Scientist: What is the starting design, and how does it sit on its target? It is a nanobody intended for STRICTOSIDINE SYNTHASE-LIKE 2 (SSL2) from Arabidopsis thaliana.

The target sequence is: EGPKHGGESMLTVQIPDFRLIPTTGALGPESFVFDFFGDGPYTGLSDGRIVKWLANESRWIDFAVTTSAREGCEGPHEHQRTEHVCGRPLGLAFDKSTGDLYIADAYMGLLKVGPTGGVATQVLPRELNEALRFTNSLDINPRTGVVYFTDSSSVYQRRNYIGAMMSGDKTGRLMKYDNTKQVTTLLSNLAFVNGVALSQNGDYLLVVETAMCRILRYWLNETSVKSQSHDNYEIFAEGLPGFPDNIKRSPRGGFWVGLNTKHSKLTKFAMSNAWLGRAALGLPVDWMKVHSVWARYNGNGMAVRLSEDSGVILEVFEGKNENKWISISEVEEKDGTLWVGSVNTPFAGMYKI

The starting nanobody is: QVQLVETGGGLVQPGGSLRLSCTASGFTFDDYAMNWVRQAPGKGLEWLSGISGNSGSISYADSVKGRFTISRDNAKNTLYLQMNSLQPDDTAVYFCAKESYYDFWSGYLDYWGQGTQVTVSS

Backbone model:
Amino acid sequence: EGPKHGGESMLTVQIPDFRLIPTTGALGPESFVFDFFGDGPYTGLSDGRIVKWLANESRWIDFAVTTSAREGCEGPHEHQRTEHVCGRPLGLAFDKSTGDLYIADAYMGLLKVGPTGGVATQVLPRELNEALRFTNSLDINPRTGVVYFTDSSSVYQRRNYIGAMMSGDKTGRLMKYDNTKQVTTLLSNLAFVNGVALSQNGDYLLVVETAMCRILRYWLNETSVKSQSHDNYEIFAEGLPGFPDNIKRSPRGGFWVGLNTKHSKLTKFAMSNAWLGRAALGLPVDWMKVHSVWARYNGNGMAVRLSEDSGVILEVFEGKNENKWISISEVEEKDGTLWVGSVNTPFAGMYKI
Amino acid sequence: QVQLVETGGGLVQPGGSLRLSCTASGFTFDDYAMNWVRQAPGKGLEWLSGISGNSGSISYADSVKGRFTISRDNAKNTLYLQMNSLQPDDTAVYFCAKESYYDFWSGYLDYWGQGTQVTVSS
């Protein structure tokens, strides 16, 4: 074989014609999953709905809601002001054995709904579910049914996520829920923990720390051997060119990571000096509004596909000019198509490779 | 080429029983989880049951639990569905389907049989 030339040949950028698929009545198709019939994708929206794409009819249909009280949730208004009442589904995963859709709802905790949809119900006992303040992402082992999920902060809810980013908060947790009906904390002290993805063979998890711009690898099957290390993890990737959000396995190998905002020298400096963030939070400034305005005019979202062996970037996906994305939360790859998510757009992206 | 062929469908009275078979070829049968899915007239697909390659993990949809039993014979490359206490609502085309080996995350069924008709009526 010719010599591997990773630096030049590993980075391919194409500026494609995205198809933009409106999400009528709501924003933020942040995460996507397909059911095991290959249908979908399903995605959660800013009004607490989960919708399913009907490819043969080119439209979304309502599939589920994460709360039963729907007054004031749908239709035009500032959805970020109602998310804590209406729900905000962020992460989705199907359990193959039951057909149930599991949902990480930022405010309502870990939920599930049957394969025919409807109103989602709590998976965990009430007290445990109410302790989740910012449920973000999950993945399910298809052989065992074990659910792995993240709580981004025990201090800051999603509506105050700037605090989780700027304060130096490290209250994020990676947890599992299994057939013993027990919740086990696998990692704690995580800085704005976000996406989680199971490896193809089920032997490790990749876990995103958004505020640290890195991804950890947590080994699942090494704890039975005598190890006094309480840290059964390693750094998988660091120094990413933006703030990572969700992570999804690619059928071509490796993992797609959405980077919702590219780094600048200013953001790198701010990350090295957490006291600046804490000081800024003390000012009488609505930092959520500042960020939303800034992101509208300055954000170029991107996604990267990382090698599962080494964590190096194999592929870069980003929009330019007329298809510019403000942010990218996730790339879900299926059958030669990339579904592109965002936390704040009224559409999903679709790109054929 | 992957091929799945269902047999054993037919007409049965309410309360009756049928056993469906699915013969597989073109892949290493033992390596893959197998599933039964049905489609009633005018309705969408409904997953019924799945079984792992070594039969160590078995699951059922609530609608058929206690009435249907999935099994496989890896020596004969054959998947089975024993259906008892059949009711008119069980009238459907029944499909055998193979799970994708690589797709833990999306978990979809990549190859299907042509289906066998089951009709429950008096």
């Amino acid at each position: 074989e010719g010599p591997k030339h990773g630096g030049e040949s590993m980075l391919t950028v194409q500026i494609p014609d995205f198809r933009l698929i409106p999400t009528t009545g709501a924003l933020g198709p942040e995460s996507f999953v397909f059911d095991f019939f290959g249908d979908g994708p399903y995605t959660g929206l800013s009004d607490g709905r989960i919708v399913k794409w009907l490819a043969n009819e080119s439209r979304w249909i309502d599939f589920a809601v994460t709360t039963s009280a729907r007054e004031g949730c749908e239709g035009p208004h500032e959805h970020q002001r109602t998310e804590h009442v209406c729900g905000r589904p962020l992460g989705l995963a199907f359990d193959k054995s039951t057909g149930d859709l599991y949902i990480a709802d930022a405010y309502m905790g870990l939920l599930k709904v049957g394969p025919t949809g409807g109103v989602a119900t709590q998976v965990l006992p009430r007290e445990l579910n109410e302790a989740l303040r910012f449920t973000n992402s999950l993945d399910i082992n298809p052989r065992t049914g074990v659910v792995y999920f993240t709580d981004s902060s025990s201090v800051y809810q999603r509506r105050n996520y700037i605090g989780a980013m700027m304060s130096g908060d490290k209250t994020g947790r990676l947890m599992k829920y299994d057939n013993t009906k027990q919740v086990t904390t696998l990692l704690s002290n995580l800085a704005f923990v976000n996406g989680v993805a199971l490896s193809q063979n089920g032997d490790y998890l990749l876990v995103v720390e958004t505020a640290m711009c890195r991804i950890l690898r947590y080994w699942l099957n090494e704890t039975s051997v005598k190890s006094q290390s309480h840290d059964n993890y390693e750094i998988f990737a660091e120094g990413l060119p933006g703030f990572p959000d969700n992570i999804k396995r690619s059928p071509r190998g490796g993992f797609w990571v959405g980077l919702n905002t590219k780094h600048s020298k200013l953001t790198k400096f701010a990350m090295s000096n957490a006291w600046l963030g804490r000081a800024a939070l003390g000012l009488p400034v609505d930092w959520m509004k500042v960020h939303s305005v800034w992101a509208r005019y300055n954000g170029n979202g991107m996604a990267v596909r990382l090698s599962e062996d080494s964590g190096v970037i194999l592929e870069v996906f980003e929009g330019k000019n007329e298809n510019k994305w403000i942010s990218i939360s996730e790339v879900e790859e299926k059958d030669g198509t990339l579904w592109v998510g965002s936390v704040n757009t009224p559409f999903a992206g679709m790109y054929k490779i | 080429q992957v091929q799945l062929v269902e047999t054993g469908g037919g007409l049965v009275q309410p309360g009756g029983s049928l056993r469906l078979s699915c013969t597989a070829s073109g892949f290493t049968f033992d390596d893959y989880a197998m599933n039964w899915v049905r489609q009633a007239p005018g309705k969408g697909l409904e997953w019924l049951s799945g079984i792992s390659g070594n039969s160590g993990s078995i699951s059922y949809a609530d609608s058929v639990k206690g009435r249907f039993t999935i099994s496989r014979d890896n020596a004969k490359n054959t998947l089975y569905l024993q259906m008892n206490s059949l009711q008119p609502d069980d009238t459907a085309v029944y499909f055998c389907a193979k799970e994708s080996y690589y797709d833990f995350w999306s978990g979809y069924l990549d190859y299907w049989g042509q289906g066998t008709q089951v009709t429950v009526s008096s």

Colleague: It has no reliable placement on SSL2. All structures and binding changes here are computed, not measured. Numbering runs sequentially along each chain rather than following an antibody scheme.

Scientist: The first trial makes E99D+L109M in the binder's CDR3 loop. What happens?

Colleague: Predicted affinity stays equally poor, though this version becomes the baseline. Aspartate shortens the acidic side chain, and methionine replaces a branched hydrophobic one with a flexible one. With neither design placed reliably, contacts offer no explanation.

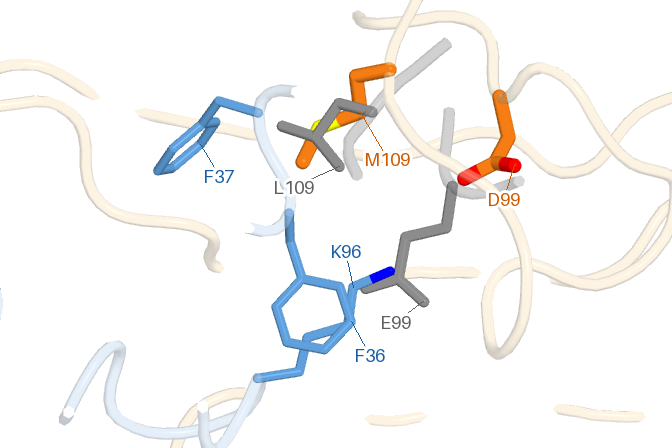
E99D+L109M is shown with target F36, F37 and K96, with old side chains gray, new ones orange and target residues blue. Here and below, any dashes link polar atoms that lie close in one sampled model; the description keeps to bonds found in a majority of the models.

Scientist: What about S106T+M109L, both in CDR3?

Colleague: The prediction is just as poor, and the baseline stays. Adding a methyl group at 106 while restoring leucine leaves the binding position unresolved.

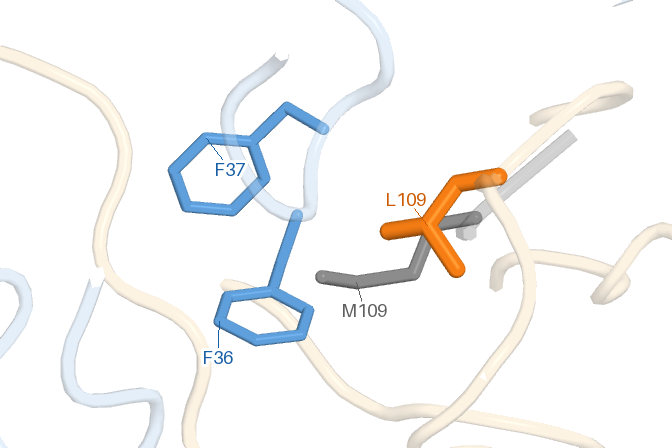
M109L is shown with target F36 and F37.

Scientist: And D99A+M109L, in the same loop?

Colleague: That comes out level with the baseline and is set aside. Alanine removes the negative charge at 99, but the nanobody still finds no definite site.

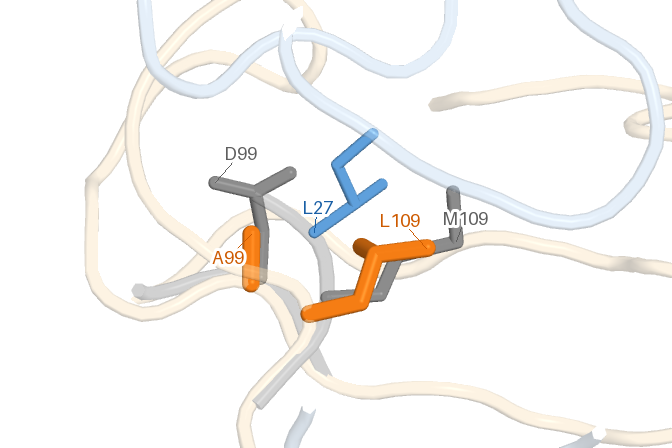
D99A+M109L appears with target L27, the old binder overlaid on the new pose.

Scientist: How does N35S+M109L fare, bringing in CDR1?

Colleague: Predicted affinity remains just as low, so neither substitution is kept. With a smaller polar side chain at binder position 35, the placement is still uncertain.

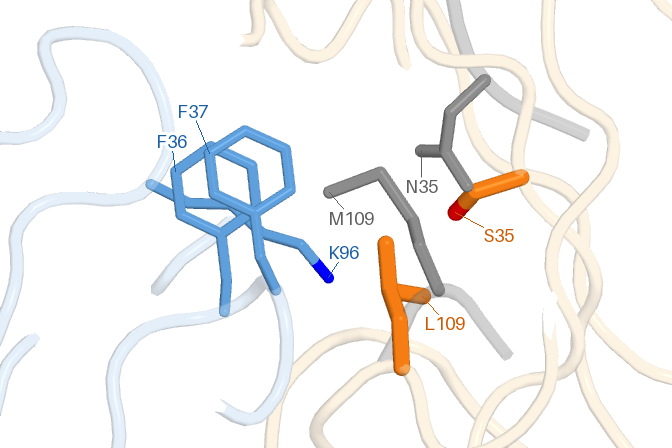
N35S+M109L is shown with target F36, F37 and K96.

Scientist: What does M109L do alone?

Colleague: It ties in the prediction, and methionine stays. Neither version docks convincingly, so this says little about which side chain an interface would prefer.

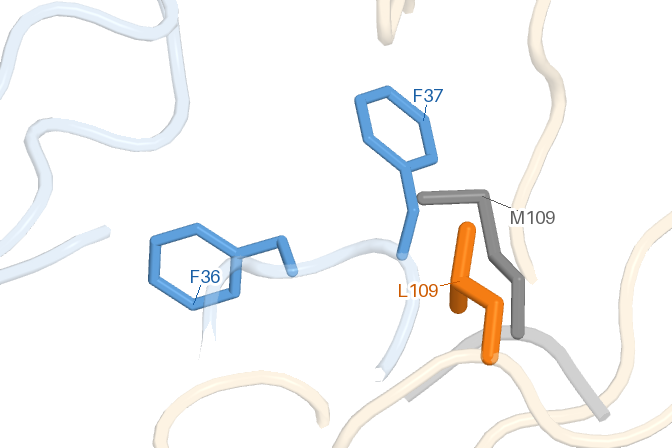
M109L appears with target F36 and F37.

Scientist: What comes of S106W+W112R, in CDR3 and the framework just after it?

Colleague: Predicted affinity increases, and this becomes the baseline. The nanobody now has a defined placement, with its W106 resting against target P142 and Q200. A broad indole ring offers much more packing surface than serine, which plausibly helps anchor the loop. Binder R112 makes no consistent target contact, but it could act indirectly, so the gain belongs to the pair.

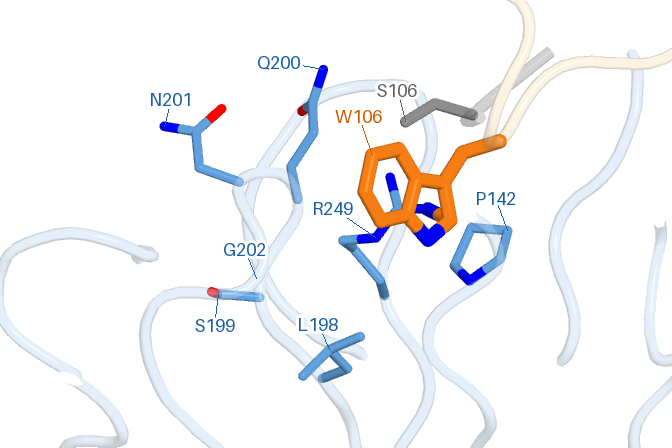
S106W is shown with target P142, L198, Q200, R249 and neighbors.

Scientist: How about G50E+W105Y, in CDR2 and CDR3?

Colleague: It comes out behind in the prediction and is dropped. In the baseline, binder W105 lies against target P142 and R143, while binder G50 has no lasting contact. The variant loses its reliable placement. A charged side chain where glycine had none might disturb the nearby loops, but this trial cannot separate the two substitutions.

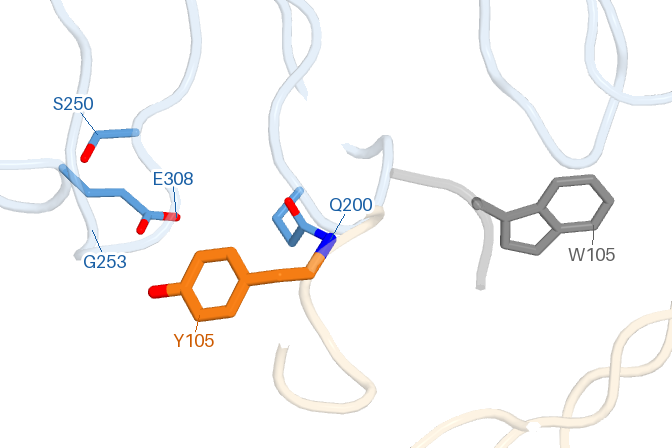
W105Y appears with target Q200, S250, G253 and E308, the old binder overlaid on the new pose.

Scientist: What does W106E do in CDR3?

Colleague: Predicted affinity is about the same, and tryptophan stays. Glutamate trades the packing on target P142 and Q200 for packing and a salt bridge with target R249. Binder A61 and Y111 also gain contacts with target S97 and F37, respectively. Charge pairing may therefore compensate for the lost ring at this patch.

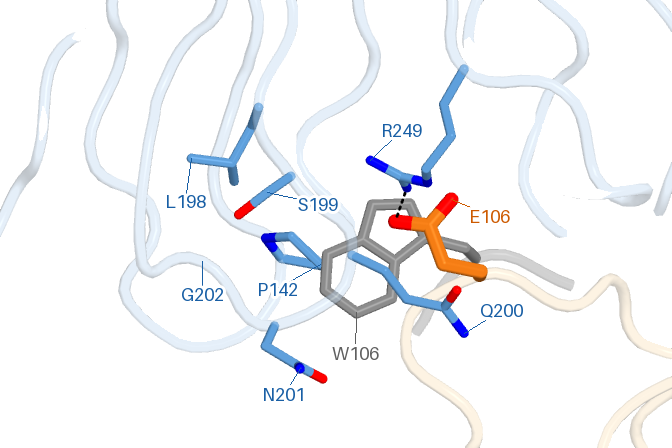
W106E is shown with target P142, Q200, R249 and neighbors.

Scientist: And T7S+L48V+W105F, two framework substitutions with one in CDR3?

Colleague: The prediction hardly moves, so the baseline holds. Neither framework position engages the target steadily, before or after. Phenylalanine covers target P142 and R143 as tryptophan does, suggesting a smaller ring suffices. Elsewhere, binder Y108, M109 and Y111 gain packing on target F34, K96 and F37, respectively, while Y108 loses its hydrogen bond to target D335.

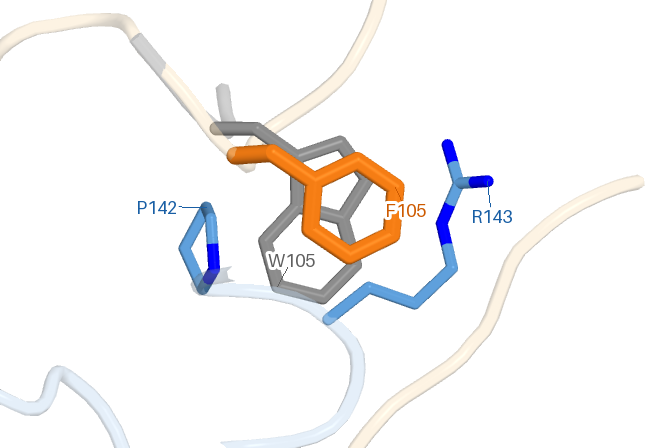
W105F is shown with target P142 and R143.

Scientist: What happens with D99E, restoring the original CDR3 residue?

Colleague: It comes out ahead in the prediction and becomes the baseline. Aspartate has no stable target contact, whereas glutamate forms a salt bridge with target K96. The extra methylene probably supplies the reach. Binder A61, Y101 and F104 also gain packing on target S97, P251 and Q200, respectively, though F104 loses a backbone hydrogen bond to target K96. The starting design has glutamate too, so its value seems to depend on the rest of the binder.

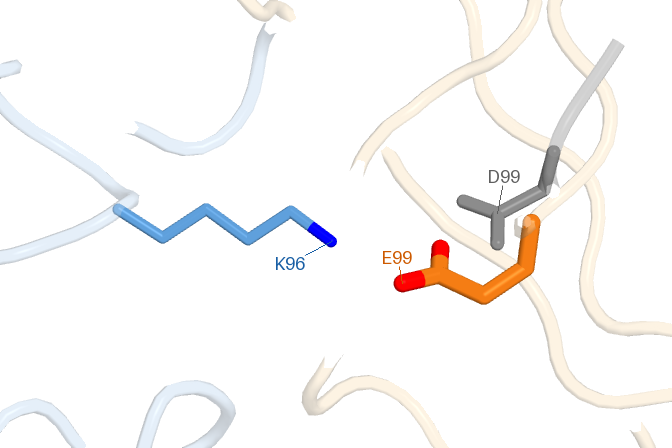
D99E is shown with target K96.

Scientist: How does S57Q+G107V do, in CDR2 and CDR3?

Colleague: Predicted affinity decreases sharply, and both are discarded. In the baseline, binder S57 hydrogen-bonds to target R143, and binder G107 just grazes target F36. The variant has no dependable placement. Glutamine may be too long for that bond, or valine may obstruct a turn that glycine permits, but neither is tested alone.

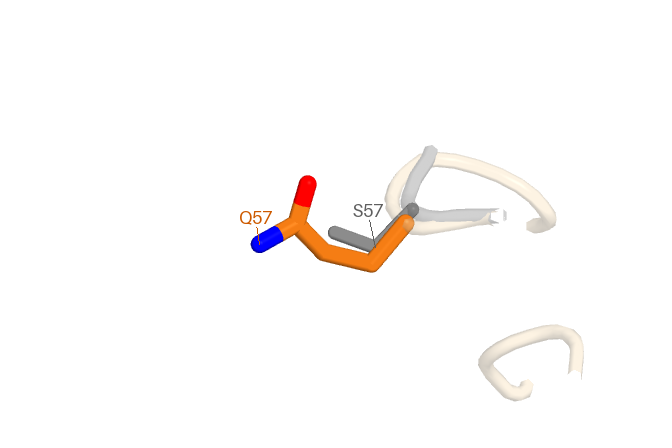
S57Q is shown with the old binder overlaid on the new pose and no target residue near enough to draw.

Scientist: What about T23A+D89E+W105Y, with the first two in the framework?

Colleague: It comes out roughly even in the prediction and is not kept. Neither framework site has a regular target partner in either version. Binder W105 now rests only on target R143, and tyrosine adds target P142. Among other shifts, binder D103 gains a salt bridge with target R143, while binder W106 loses contact with target D139. The gains and losses may cancel.

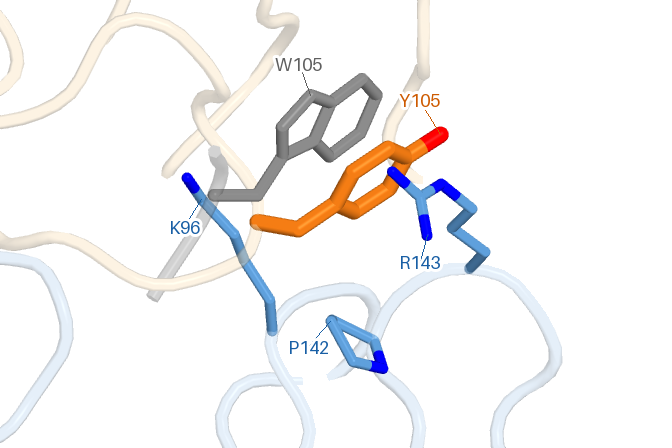
W105Y is shown with target K96, P142 and R143.

Scientist: And G50E+A61P+F104T, across CDR2, the framework and CDR3?

Colleague: That falls far behind in the prediction, leaving the baseline in place. Beforehand, binder A61 touches target S97, binder F104 lies against target Q200 and N201, and binder G50 has no steady partner. Afterward, no placement is trustworthy. Proline restricts the backbone and threonine removes an aromatic surface, so either could matter. G50E now appears in two setbacks, making it suspect without isolating it.

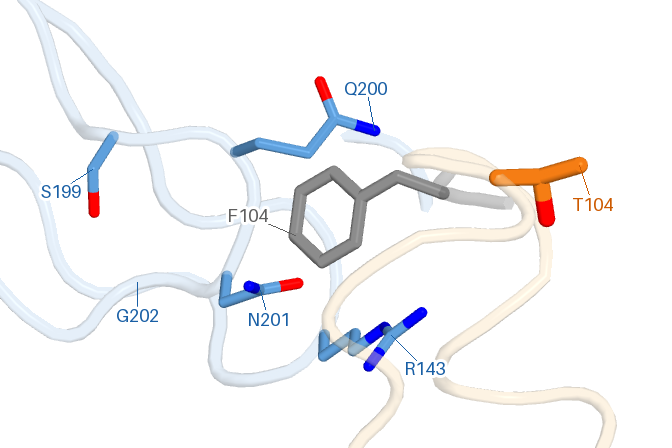
F104T is shown with target R143, S199, Q200, N201 and G202.

Scientist: What does L48V+W105Y give, in the framework and CDR3?

Colleague: There is little change in predicted affinity, and the baseline stands. Binder position 48 still has no consistent contact. Where tryptophan touches only target R143, tyrosine spreads across target N141 to R143 and Q200 to G202, hydrogen-bonding to R143 and the N201 backbone. Other contacts form too, but binder A61, F104 and W106 each lose some packing. A richer set of contacts at one residue need not improve the whole interface.

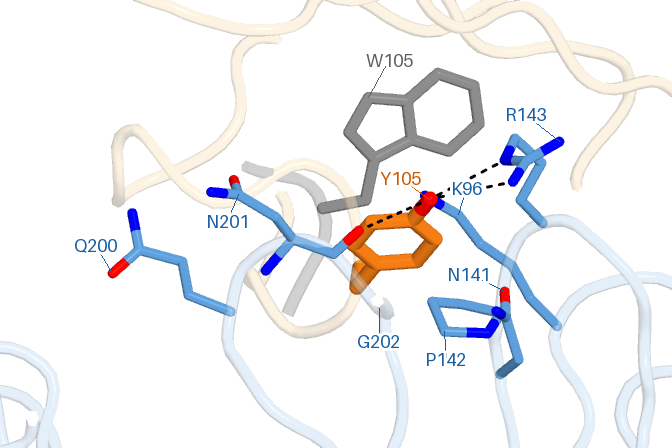
W105Y is shown with target N141, P142, R143, Q200, N201 and neighbors.

Scientist: How does S57D+Q87R+W105Y fare, in CDR2, the framework and CDR3?

Colleague: Predicted affinity is essentially unchanged, so these are not adopted. Binder D57 replaces serine's hydrogen bond to target R143 with a salt bridge. Binder Y105 keeps the packing on that arginine, hydrogen-bonds to it and adds target P142, while binder position 87 remains without a steady contact. However, binder E99 loses its bridge to target K96, and binder W106 loses target D139, perhaps offsetting the gains.

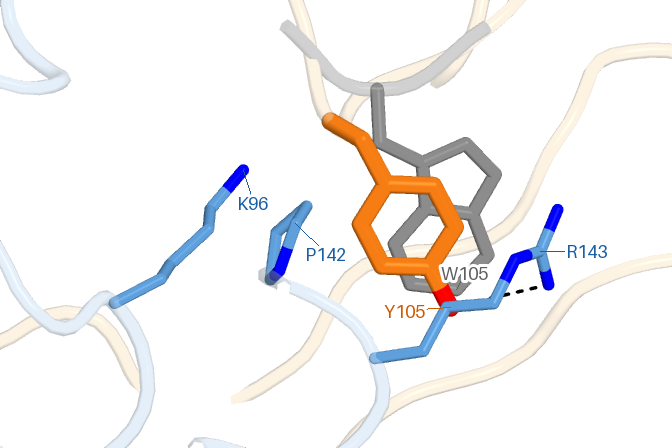
W105Y appears with target K96, P142 and R143.

Scientist: Which design is best overall?

Colleague: The baseline established by D99E, which differs from the start by S106W+L109M+W112R. It comes out far ahead of the start in the prediction, although its modelled interface is still weak.

Its sequence is: QVQLVETGGGLVQPGGSLRLSCTASGFTFDDYAMNWVRQAPGKGLEWLSGISGNSGSISYADSVKGRFTISRDNAKNTLYLQMNSLQPDDTAVYFCAKESYYDFWWGYMDYRGQGTQVTVSS

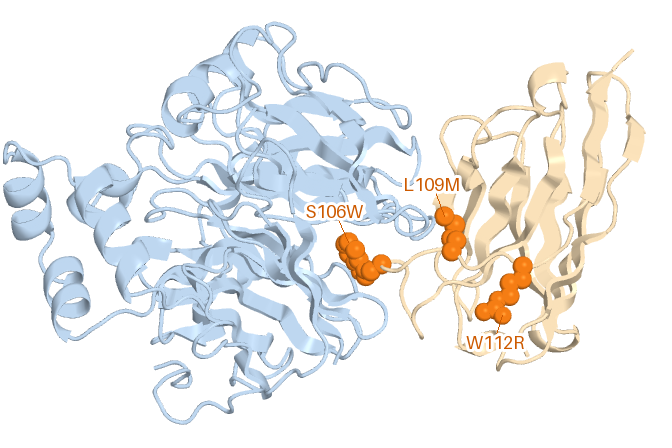
The whole final complex shows the target in pale blue, the binder in pale orange and side chains differing from the start as orange spheres.

Scientist: So what does this target want from a binder?

Colleague: The predictions favor an interface carried mainly by CDR3. At binder position 106, tryptophan packs among target D139, I140, P142, L198, Q200 and R249, though glutamate paired with R249 does about as well. At binder position 99, glutamate is favored over aspartate, apparently because it reaches target K96. Binder position 105 accepts tryptophan, phenylalanine or tyrosine against target R143, and position 57 accepts a short polar or acidic partner for that arginine.

In the best model, binder Y108 and M109 supply aromatic and hydrophobic surface to target F36 and F37, with framework V37 and L45 also meeting F37. Binder Y101 and F104 add rings against target P251 and the Q200 loop, respectively.

The predictions disfavor the combinations that replace binder G50 or G107 with bulkier residues, although the accompanying substitutions, particularly S57Q, A61P and F104T, may contribute. They also give little reward for new contacts that come at the expense of existing ones.